# Designing a Nanobody Against a *Clostridium perfringens* PAS Domain

The target is a PAS domain-containing protein from *Clostridium perfringens*, and the sequence shown may be one domain of it: MGTDLGEKINLEKLLDNFPFEIWIKNTEGKYIYVNKFTIKNLGLPKKEIIVKTDFEIRKTEIANNCYLSDKEVLINNKCIYNEEVILNGDYYESFAVYKFPISLDNGEYLLGGCAKEISYKKSFQKDFNNLFMKSSFEEVI

The binder is a nanobody, which meets its target mainly through three loops, CDR1, CDR2 and CDR3. The starting design is: EVQLVESGGGVVQPGGSLRLSCVASRINVRFTVMAWYRQTPGNQRDWLATIELFDDTDYADSVKGRFTVSRDNAKNTVYLQMNSLRPEDTALYYCRDELRGYWGQGTLVTVSS

Structure prediction before any mutation:
């Protein structure tokens, strides 16, 4: 997206303002881009994420799940949507994860993805006594 | 299968400037992570600079403010602009595709009076 008309909008600044993870990997599972939201979620400096695989930065069980779904996208050349579940201390966290292949001009592929925490189960149970004083619909979305 | 070819090295006086080029084949420099390294005899290769997707750059403290990494997607080429060169910058300079781990053959820079 390097048109002269796009000079007023920096693509990276746009992606960094999204309130969800956006990332790109090569076909070997190495990160080549992560937005600010992804960096904050991983809790690692960007230099410890870029050119690393999920096996190098995540717990093995989580990395295996990422690897299998990444491979599914690349082998089938299809977008996928998954809900991925992670135990985080005392809380049960779910992530909505959307992954897609990115075809390049030279016949190579990249893997793109975005993800957002959907921990509304935690919020729903904890907010049960206060549910109708706040819109619970906002947390589902 | 990835080929990286560095050029632009030479002899320059202290305080001078050089621009190194790294021409890539079989990869698109736009969609990978490219880096520059240098090596003196008997030592490991030292990282100098990295350029990532969307032209984000990072530099080693020893070269920050003097060296600038950039790329030209149309020429599939990565550059290292080296300013205010010092005798300690004398080294063999390499570009590297960080995702695949492939090195070029290197180009020699000599900073000498």
């Amino acid at each position: 997206m390097g048109t002269d008309l796009g000079e007023k909008i920096n693509l990276e600044k746009l992606l960094d303002n999204f309130p969800f993870e956006i990332w790109i990997k090569n076909t070997e599972g190495k990160y080549i881009y992560v937005n600010k939201f992804t960096i904050k979620n991983l809790g690692l400096p960007k230099k410890e994420i870029i050119v690393k695989t999920d096996f190098e930065i995540r717990k093995t069980e989580i990395a295996n799940n990422c690897y299998l779904s990444d491979k599914e996208v690349l082998i089938n050349n299809k977008c996928i949507y998954n809900e991925e579940v992670i135990l985080n201390g005392d809380y049960y966290e779910s992530f909505a994860v959307y992954k897609f292949p990115i075809s390049l001009d030279n016949g190579e592929y990249l893997l793109g993805g975005c993800a957002k925490e959907i921990s509304y189960k935690k919020s729903f149970q904890k907010d049960f006594n206060n549910l109708f004083m706040k819109s619970s619909f906002e947390e589902v979305i | 299968e990835v080929q990286l070819v560095e050029s632009g090295g030479g002899v320059v006086q202290p305080g001078g400037s050089l621009r190194l080029s790294c021409v890539a084949s079989r990869i698109n420099v736009r969609f990978t992570v490219m880096a520059w390294y240098r090596q003196t005899p008997g030592n490991q290769r030292d990282w100098l600079a990295t350029i990532e997707l969307f032209d984000d750059t990072d530099y080693a403290d020893s070269v920050k403010g003097r060296f600038t990494v950039s790329r030209d997607n149309a020429k599939n080429t990565v550059y290292l602009q080296m300013n205010s060169l010092r005798p300690e910058d004398t080294a063999l300079y390499y570009c590297r595709d960080e995702l695949r781990g492939y090195w070029g053959q290197g180009t020699l820079v000599t900073v000498s009076s």

Residues are numbered straight along each chain as shown, not by an antibody scheme. Structures and binding outcomes alike come from a prediction model; none was measured in a laboratory.

The site on the target mixes two characters. Greasy side chains (L11, L15, I24, I32, I50, V51, L104, L110) sit alongside the aromatic Y33, and around them are charges: positive K30, K46 and K47, negative E12, E28 and E108.

In the starting design, CDR1 places F31 against the target's L104 and L110, and V33 against I50 and V51. In CDR2, F54 rests among L11, E12, L15 and Y33, L53 touches Y33, and E52 and D56 form salt bridges with K46. In CDR3, L99 packs on I32 and V51 while its backbone hydrogen-bonds to K30, and R100 pairs with E108.

Each design below edits the template, meaning the best design so far. An edit is carried forward only if its design is predicted to bind better.

## 1. N28->T / G101->E

Which better describes the N28->T / G101->E variant: a stronger binder than the template, or a weaker one? A stronger binder, by prediction, so both edits join the template.

In CDR1, N28 only grazes the target's N106, whereas T28 hydrogen-bonds to it. In CDR3, G101 has no side chain to offer and no steady contact; E101 forms a salt bridge with the target's K30. A negative charge facing a lysine is a plausible source of gain, but the edits came together, so neither can claim the credit.

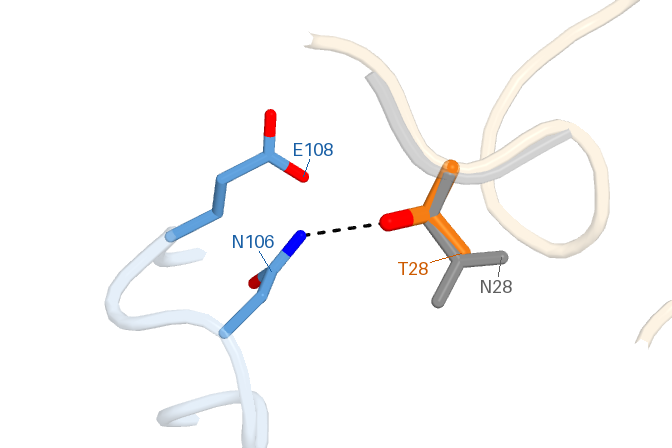
N28->T in close-up, with the old side chain gray, the new one orange, and the target's N106 and E108 blue. Each close-up shows one of several predicted models, with close polar atoms joined by dashes; the description keeps to bonds found in a majority of the models.

## 2. R26->A

In what direction, if any, would R26->A move binding to the target? No clear direction: predicted binding stays about the same, and the template keeps R26.

This CDR1 arginine looks well suited to the target's acidic E108, yet it makes only slight contact there, and so does the small alanine that replaces it. Opposite charges probably count for little when they meet this loosely.

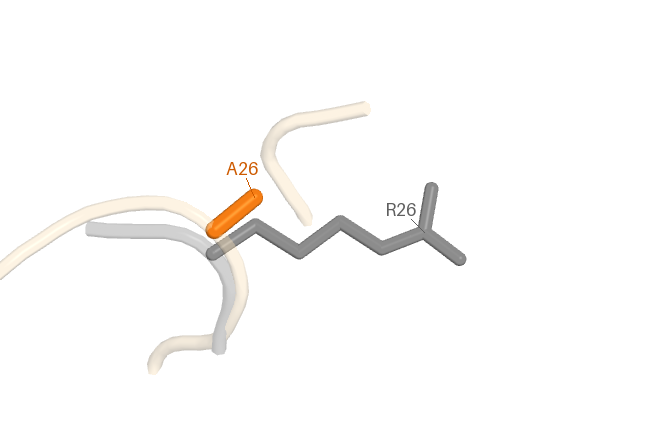
R26->A in close-up; no target residue is close enough to be drawn.

## 3. F54->L / L99->H

Is the F54->L / L99->H variant worth pursuing for binding? No, it is predicted to bind far worse, and the template stands.

In the template, F54 of CDR2 packs on the target's L11, E12, L15 and Y33. L99 of CDR3 packs on N26, I32 and V51, with its backbone hydrogen-bonded to K30. For the variant, the model gives no placement reliable enough to read new contacts from. One edit removes an aromatic ring and the other puts a polar ring where a greasy chain was. Either could hurt, and this design can't separate them.

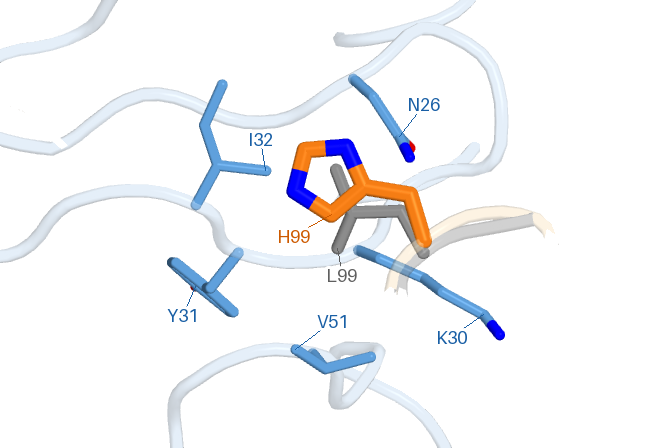
L99->H in close-up, with the target's N26, K30, Y31, I32 and V51.

## 4. F54->I

Is the F54->I variant worse at binding the target than the template? Yes, it is predicted to be far worse, and F54 stays.

Here the CDR2 position is tested alone. I54 still packs on the target's L11, E12 and Y33 but loses L15. Elsewhere, E101 drops its salt bridge with K30 and L99 shifts from N26 to K30, while L53 gains I24 and D56 gains contact with E12. Isoleucine is greasy too, so greasiness alone seems not to be enough; the likely shortfall is the size and flat face of the aromatic ring.

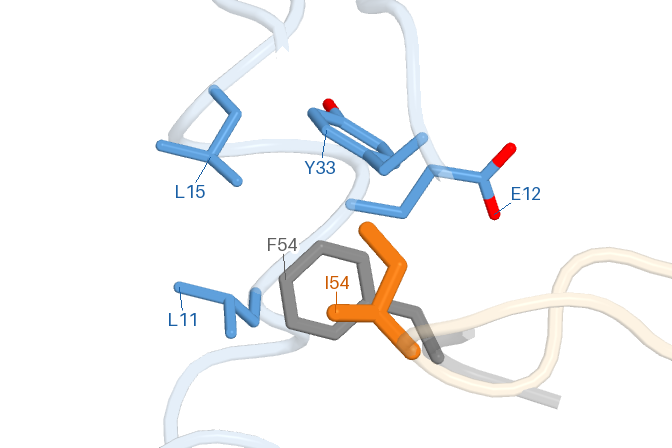
F54->I in close-up, with the target's L11, E12, L15 and Y33.

## 5. F54->W / L99->K

Which better describes the F54->W / L99->K variant: a stronger binder than the template, or a weaker one? A much weaker one, the model predicts, so neither edit is kept.

Tryptophan keeps position 54 aromatic but is bulkier than the phenylalanine that sits among L11, E12, L15 and Y33. Lysine puts a positive charge at position 99, where leucine packs on N26, I32 and V51 and the neighboring K30 is positive as well. Excess bulk and like charge are both reasonable suspects, but with no trustworthy pose and two edits at once, the blame can't be assigned.

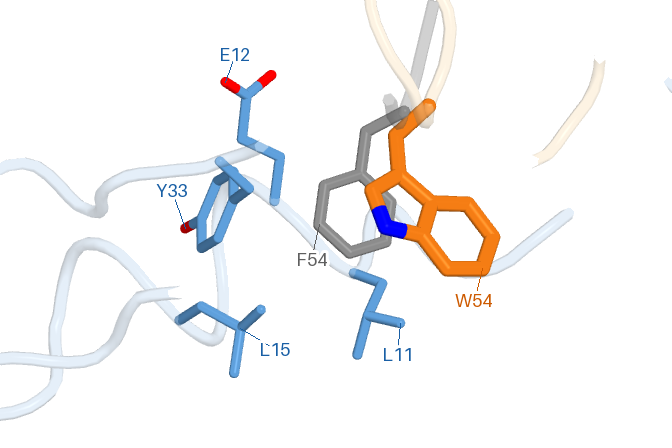
F54->W, laid onto the earlier design's pose, with the target's L11, E12, L15 and Y33.

## 6. T28->S / E98->W

In what direction, if any, would T28->S / E98->W move binding to the target? Sharply downward, by prediction, and the template is unchanged.

T28 is the CDR1 residue that hydrogen-bonds to the target's N106. Serine also carries a hydroxyl, so that swap is chemically mild. E98, in CDR3, only brushes K30 and V51, and there a small acid becomes a large aromatic. The bigger change may be the more disruptive one, but the variant's pose is too uncertain to show it.

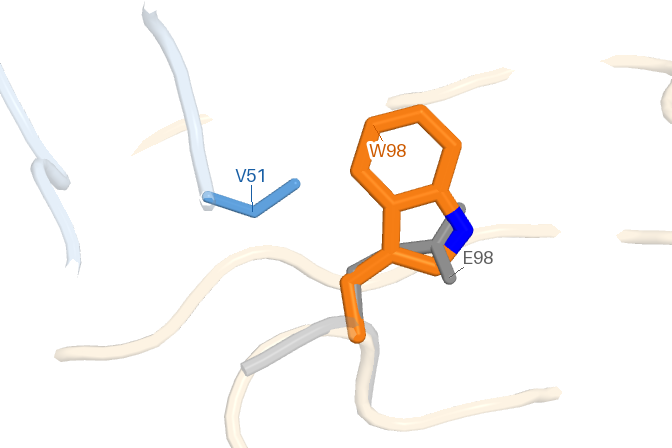
E98->W in close-up, with the target's V51.

## 7. T28->N / E101->Q

Is the T28->N / E101->Q variant worth pursuing for binding? No, it is predicted to bind worse, so T28 and E101 remain.

Two template contacts vanish. N28 makes no steady contact where T28 hydrogen-bonded to the target's N106, and Q101 makes none where E101 had its salt bridge with K30. Glutamine is close to glutamate in size but has no charge, so it can't form that salt bridge. The loss fits the gain seen when T28 and E101 arrived, though once more the two positions changed together.

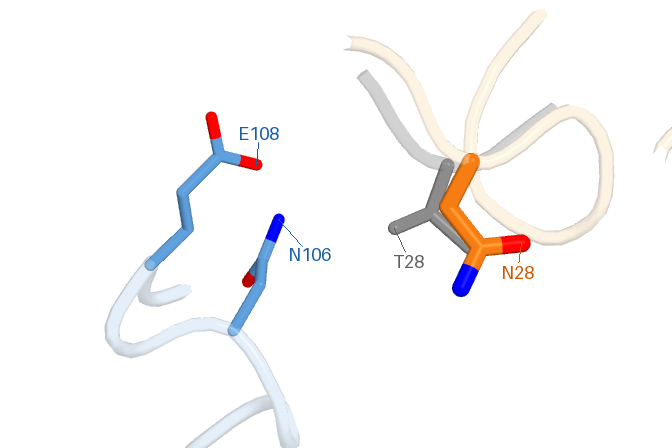
T28->N in close-up, with the target's N106 and E108.

## 8. I27->E / F54->N

Is the I27->E / F54->N variant worse at binding the target than the template? Yes, far worse according to the prediction, and both original residues stay.

I27, in CDR1, only skims the target's E108, and glutamate there would bring a negative charge near another. F54 is the ring packed among L11, E12, L15 and Y33, and asparagine replaces it with something small and polar. Both swaps look unfavorable on paper, but no dependable pose emerges to show how much each one costs.

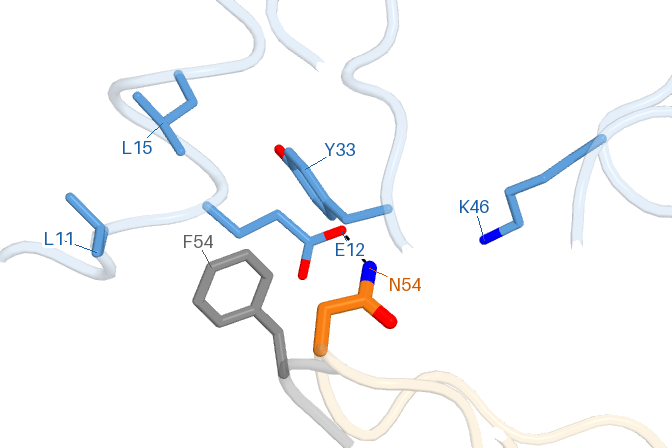
F54->N in close-up, with the target's L11, E12, L15, Y33 and K46.

## 9. I27->T / L53->Q

Which better describes the I27->T / L53->Q variant: a stronger binder than the template, or a weaker one? A far weaker one, by prediction, and the template holds.

Each edit trades a greasy side chain for a polar one. I27 has only light contact with the target's E108, while L53 in CDR2 packs on Y33. Losing greasy surface at L53 may matter, but the variant's contacts can't be read with confidence, and the pair leaves the cause open.

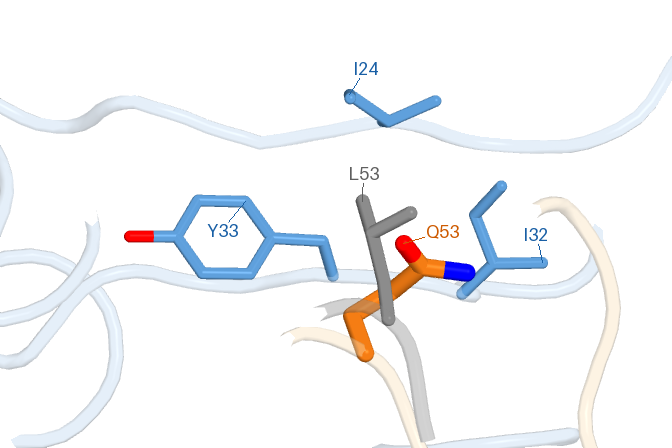
L53->Q in close-up, with the target's I24, I32 and Y33.

## 10. R30->E

In what direction, if any, would R30->E move binding to the target? Upward, the model predicts, so E30 enters the template.

Neither the binder's R30 nor its replacement E30 makes a steady contact with the target. The one recorded change is in CDR3, where L99 now also packs on the target's K30. The edit turns a positive charge in CDR1 into a negative one, which might suit a site with several lysines from a distance, but the contacts don't really explain the gain.

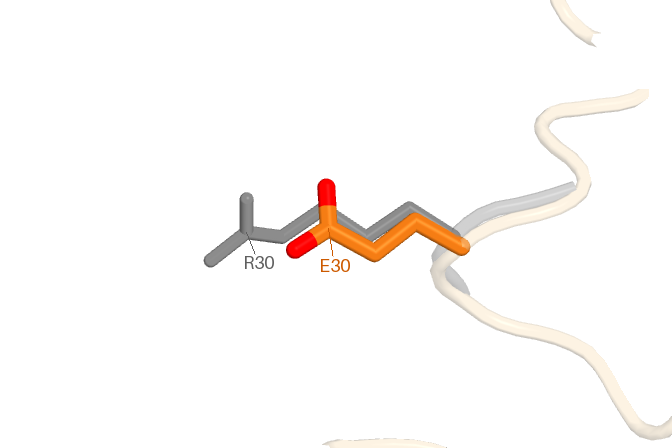
R30->E in close-up; no target residue is close enough to be drawn.

## 11. F54->Y

Is the F54->Y variant worth pursuing for binding? No, it is predicted to bind far worse, and F54 stays in the template.

Tyrosine is phenylalanine plus a hydroxyl, and Y54 packs on the same four target residues: L11, E12, L15 and Y33. The contact list therefore doesn't account for so large a drop. A likely culprit is the added polar group, which may sit poorly in a largely greasy pocket.

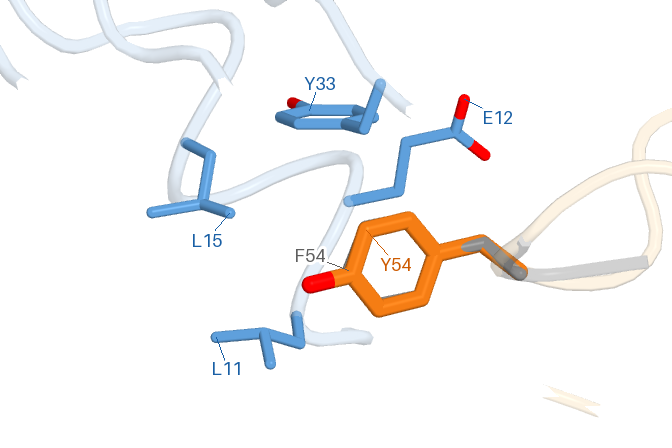
F54->Y in close-up, with the target's L11, E12, L15 and Y33.

## 12. D56->R / D58->S

Is the D56->R / D58->S variant worse at binding the target than the template? Yes, it is predicted to be worse, so both aspartates stay.

D56, in CDR2, has a salt bridge with the target's K46 but lies close to the like-charged E12. R56 reverses this: it pairs with E12, hydrogen-bonds to the backbone of V34, packs on E12, Y33 and K46, and now has K46 as its like-charged neighbor. D58 gives up a salt bridge with K47, and S58 merely grazes K46. Farther off, F54 loses E12, L99 loses N26 and E101 loses K30. Serine can't replace the lost charge, but this design alone can't say which edit does the harm.

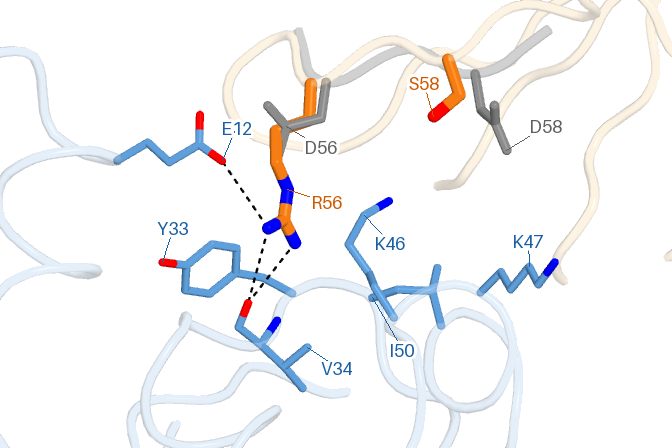
D56->R / D58->S in close-up, with the target's E12, Y33, V34, K46, K47 and I50.

## 13. E98->P / L99->F

Which better describes the E98->P / L99->F variant: a stronger binder than the template, or a weaker one? A much weaker one, by prediction, and neither edit is adopted.

L99 packs on the target's N26, K30 and I32, and its backbone hydrogen-bonds to K30. Phenylalanine is greasy but larger. Next door, E98 has only faint contact with K30 and V51, but proline stiffens the chain and could disturb the loop that holds L99 in place. With no reliable pose, that remains a guess, and the two effects stay tangled.

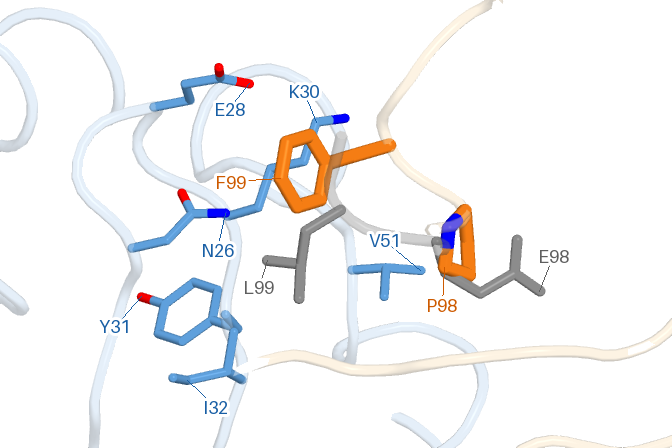
E98->P / L99->F in close-up, with the target's N26, E28, K30, Y31, I32 and V51.

## 14. F31->R

In what direction, if any, would F31->R move binding to the target? Steeply downward, the model predicts, and F31 stays.

In CDR1, F31 packs on the target's L104 and L110. R31 abandons both and forms a salt bridge with D105 instead. D58 also loses its salt bridge with K47, and L99 its packing on N26. The new charge pair apparently doesn't repay the greasy contact given up.

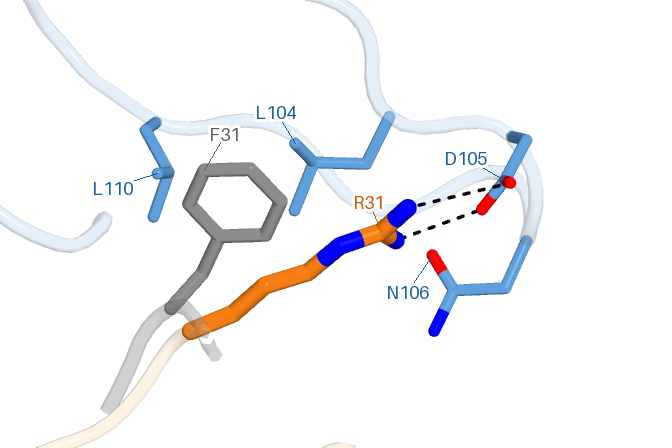
F31->R in close-up, with the target's L104, D105, N106 and L110.

## 15. E52->M

Is the E52->M variant worth pursuing for binding? Not on this prediction: binding is about the same, and the template keeps E52.

E52, in CDR2, has a salt bridge with the target's K46 and packs on I50. M52 loses the first and keeps the second. The missing charge may go unnoticed because D56 also pairs with K46.

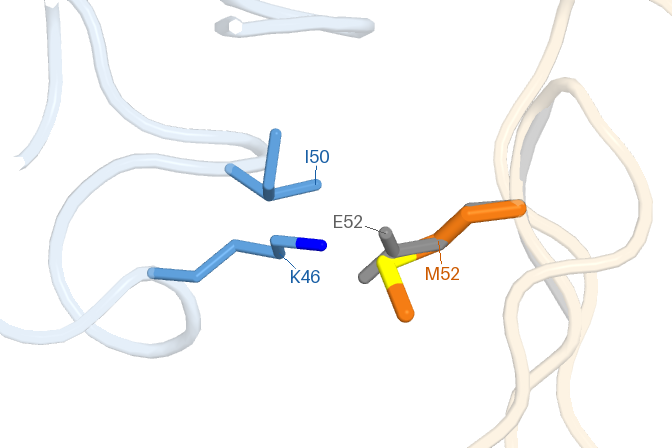
E52->M in close-up, with the target's K46 and I50.

## 16. D56->R

Is the D56->R variant worse at binding the target than the template? No, it is predicted to be about equivalent, so D56 stays.

R56 makes the same contacts as it did alongside S58, trading the salt bridge with the target's K46 for one with E12. That balance probably explains the level result. F54 swaps E12 for I24, and the salt bridges from D58 to K47 and from E101 to K30 both disappear. Since D56->R alone costs little, the earlier drop seems to depend on adding D58->S. The lost K47 bridge can't be the whole reason, because it is missing here too.

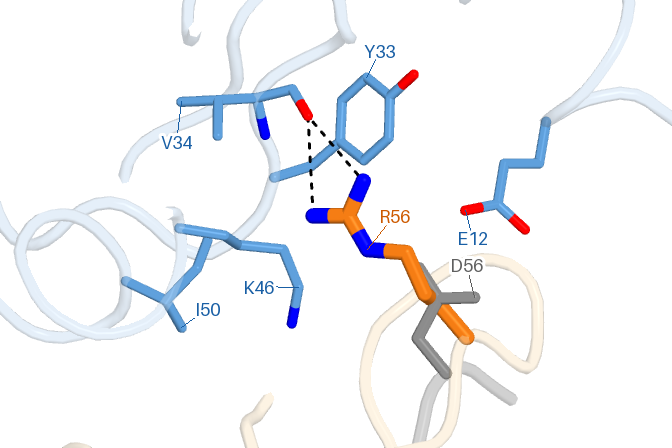
D56->R in close-up, with the target's E12, Y33, V34, K46 and I50.

## The best design

The best design is the template as it stood after R30->E. It carries N28->T, R30->E and G101->E, and is predicted to bind far better than the starting design, with moderate confidence in its modelled interface: EVQLVESGGGVVQPGGSLRLSCVASRITVEFTVMAWYRQTPGNQRDWLATIELFDDTDYADSVKGRFTVSRDNAKNTVYLQMNSLRPEDTALYYCRDELREYWGQGTLVTVSS

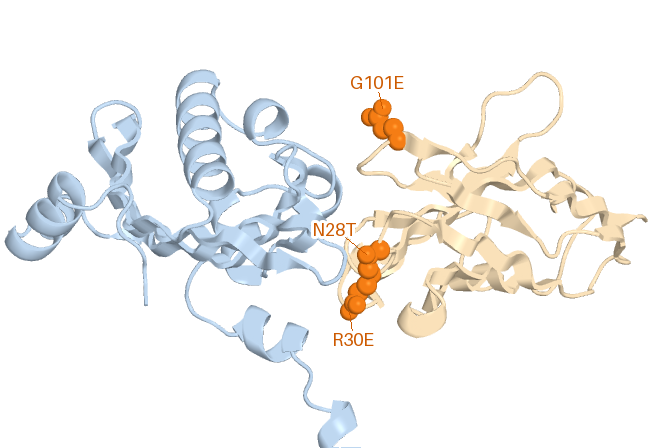
The whole complex, target pale blue and binder pale orange, with the side chains that differ from the start shown as orange spheres.

## What this target wants from a binder

The predictions favor a greasy, aromatic core. Position 54 is the most demanding: it wants phenylalanine itself, since isoleucine and tyrosine each fare far worse alone. Leucine, tryptophan and asparagine fail there too, though always beside a second edit. Position 31 also favors phenylalanine against L104 and L110, and arginine is a poor substitute.

Leucine looks best at 99, where it packs beside K30 and hydrogen-bonds through its backbone. Histidine, lysine and phenylalanine all appear in much weaker designs, but never alone. Leucine at 53 and glutamate at 98 are likewise sensible to keep, on similarly shared evidence.

Around this core, the target's lysines suit acidic side chains. E101 facing K30 and T28 facing N106 look helpful as a pair, though their separate shares are unknown. E30 helps on its own, for reasons the contacts leave unclear. D58 opposite K47 is worth keeping, since serine there accompanies a loss that D56->R alone doesn't produce.

Some positions are forgiving: 26 accepts alanine, 52 accepts methionine and 56 accepts arginine, each with little predicted change. V33 and R100, which pairs with E108, were never varied, so their importance is untested.

What to avoid, then, is altering the ring at 54, putting a charge in place of F31, or counting on a new salt bridge to make up for lost greasy contact.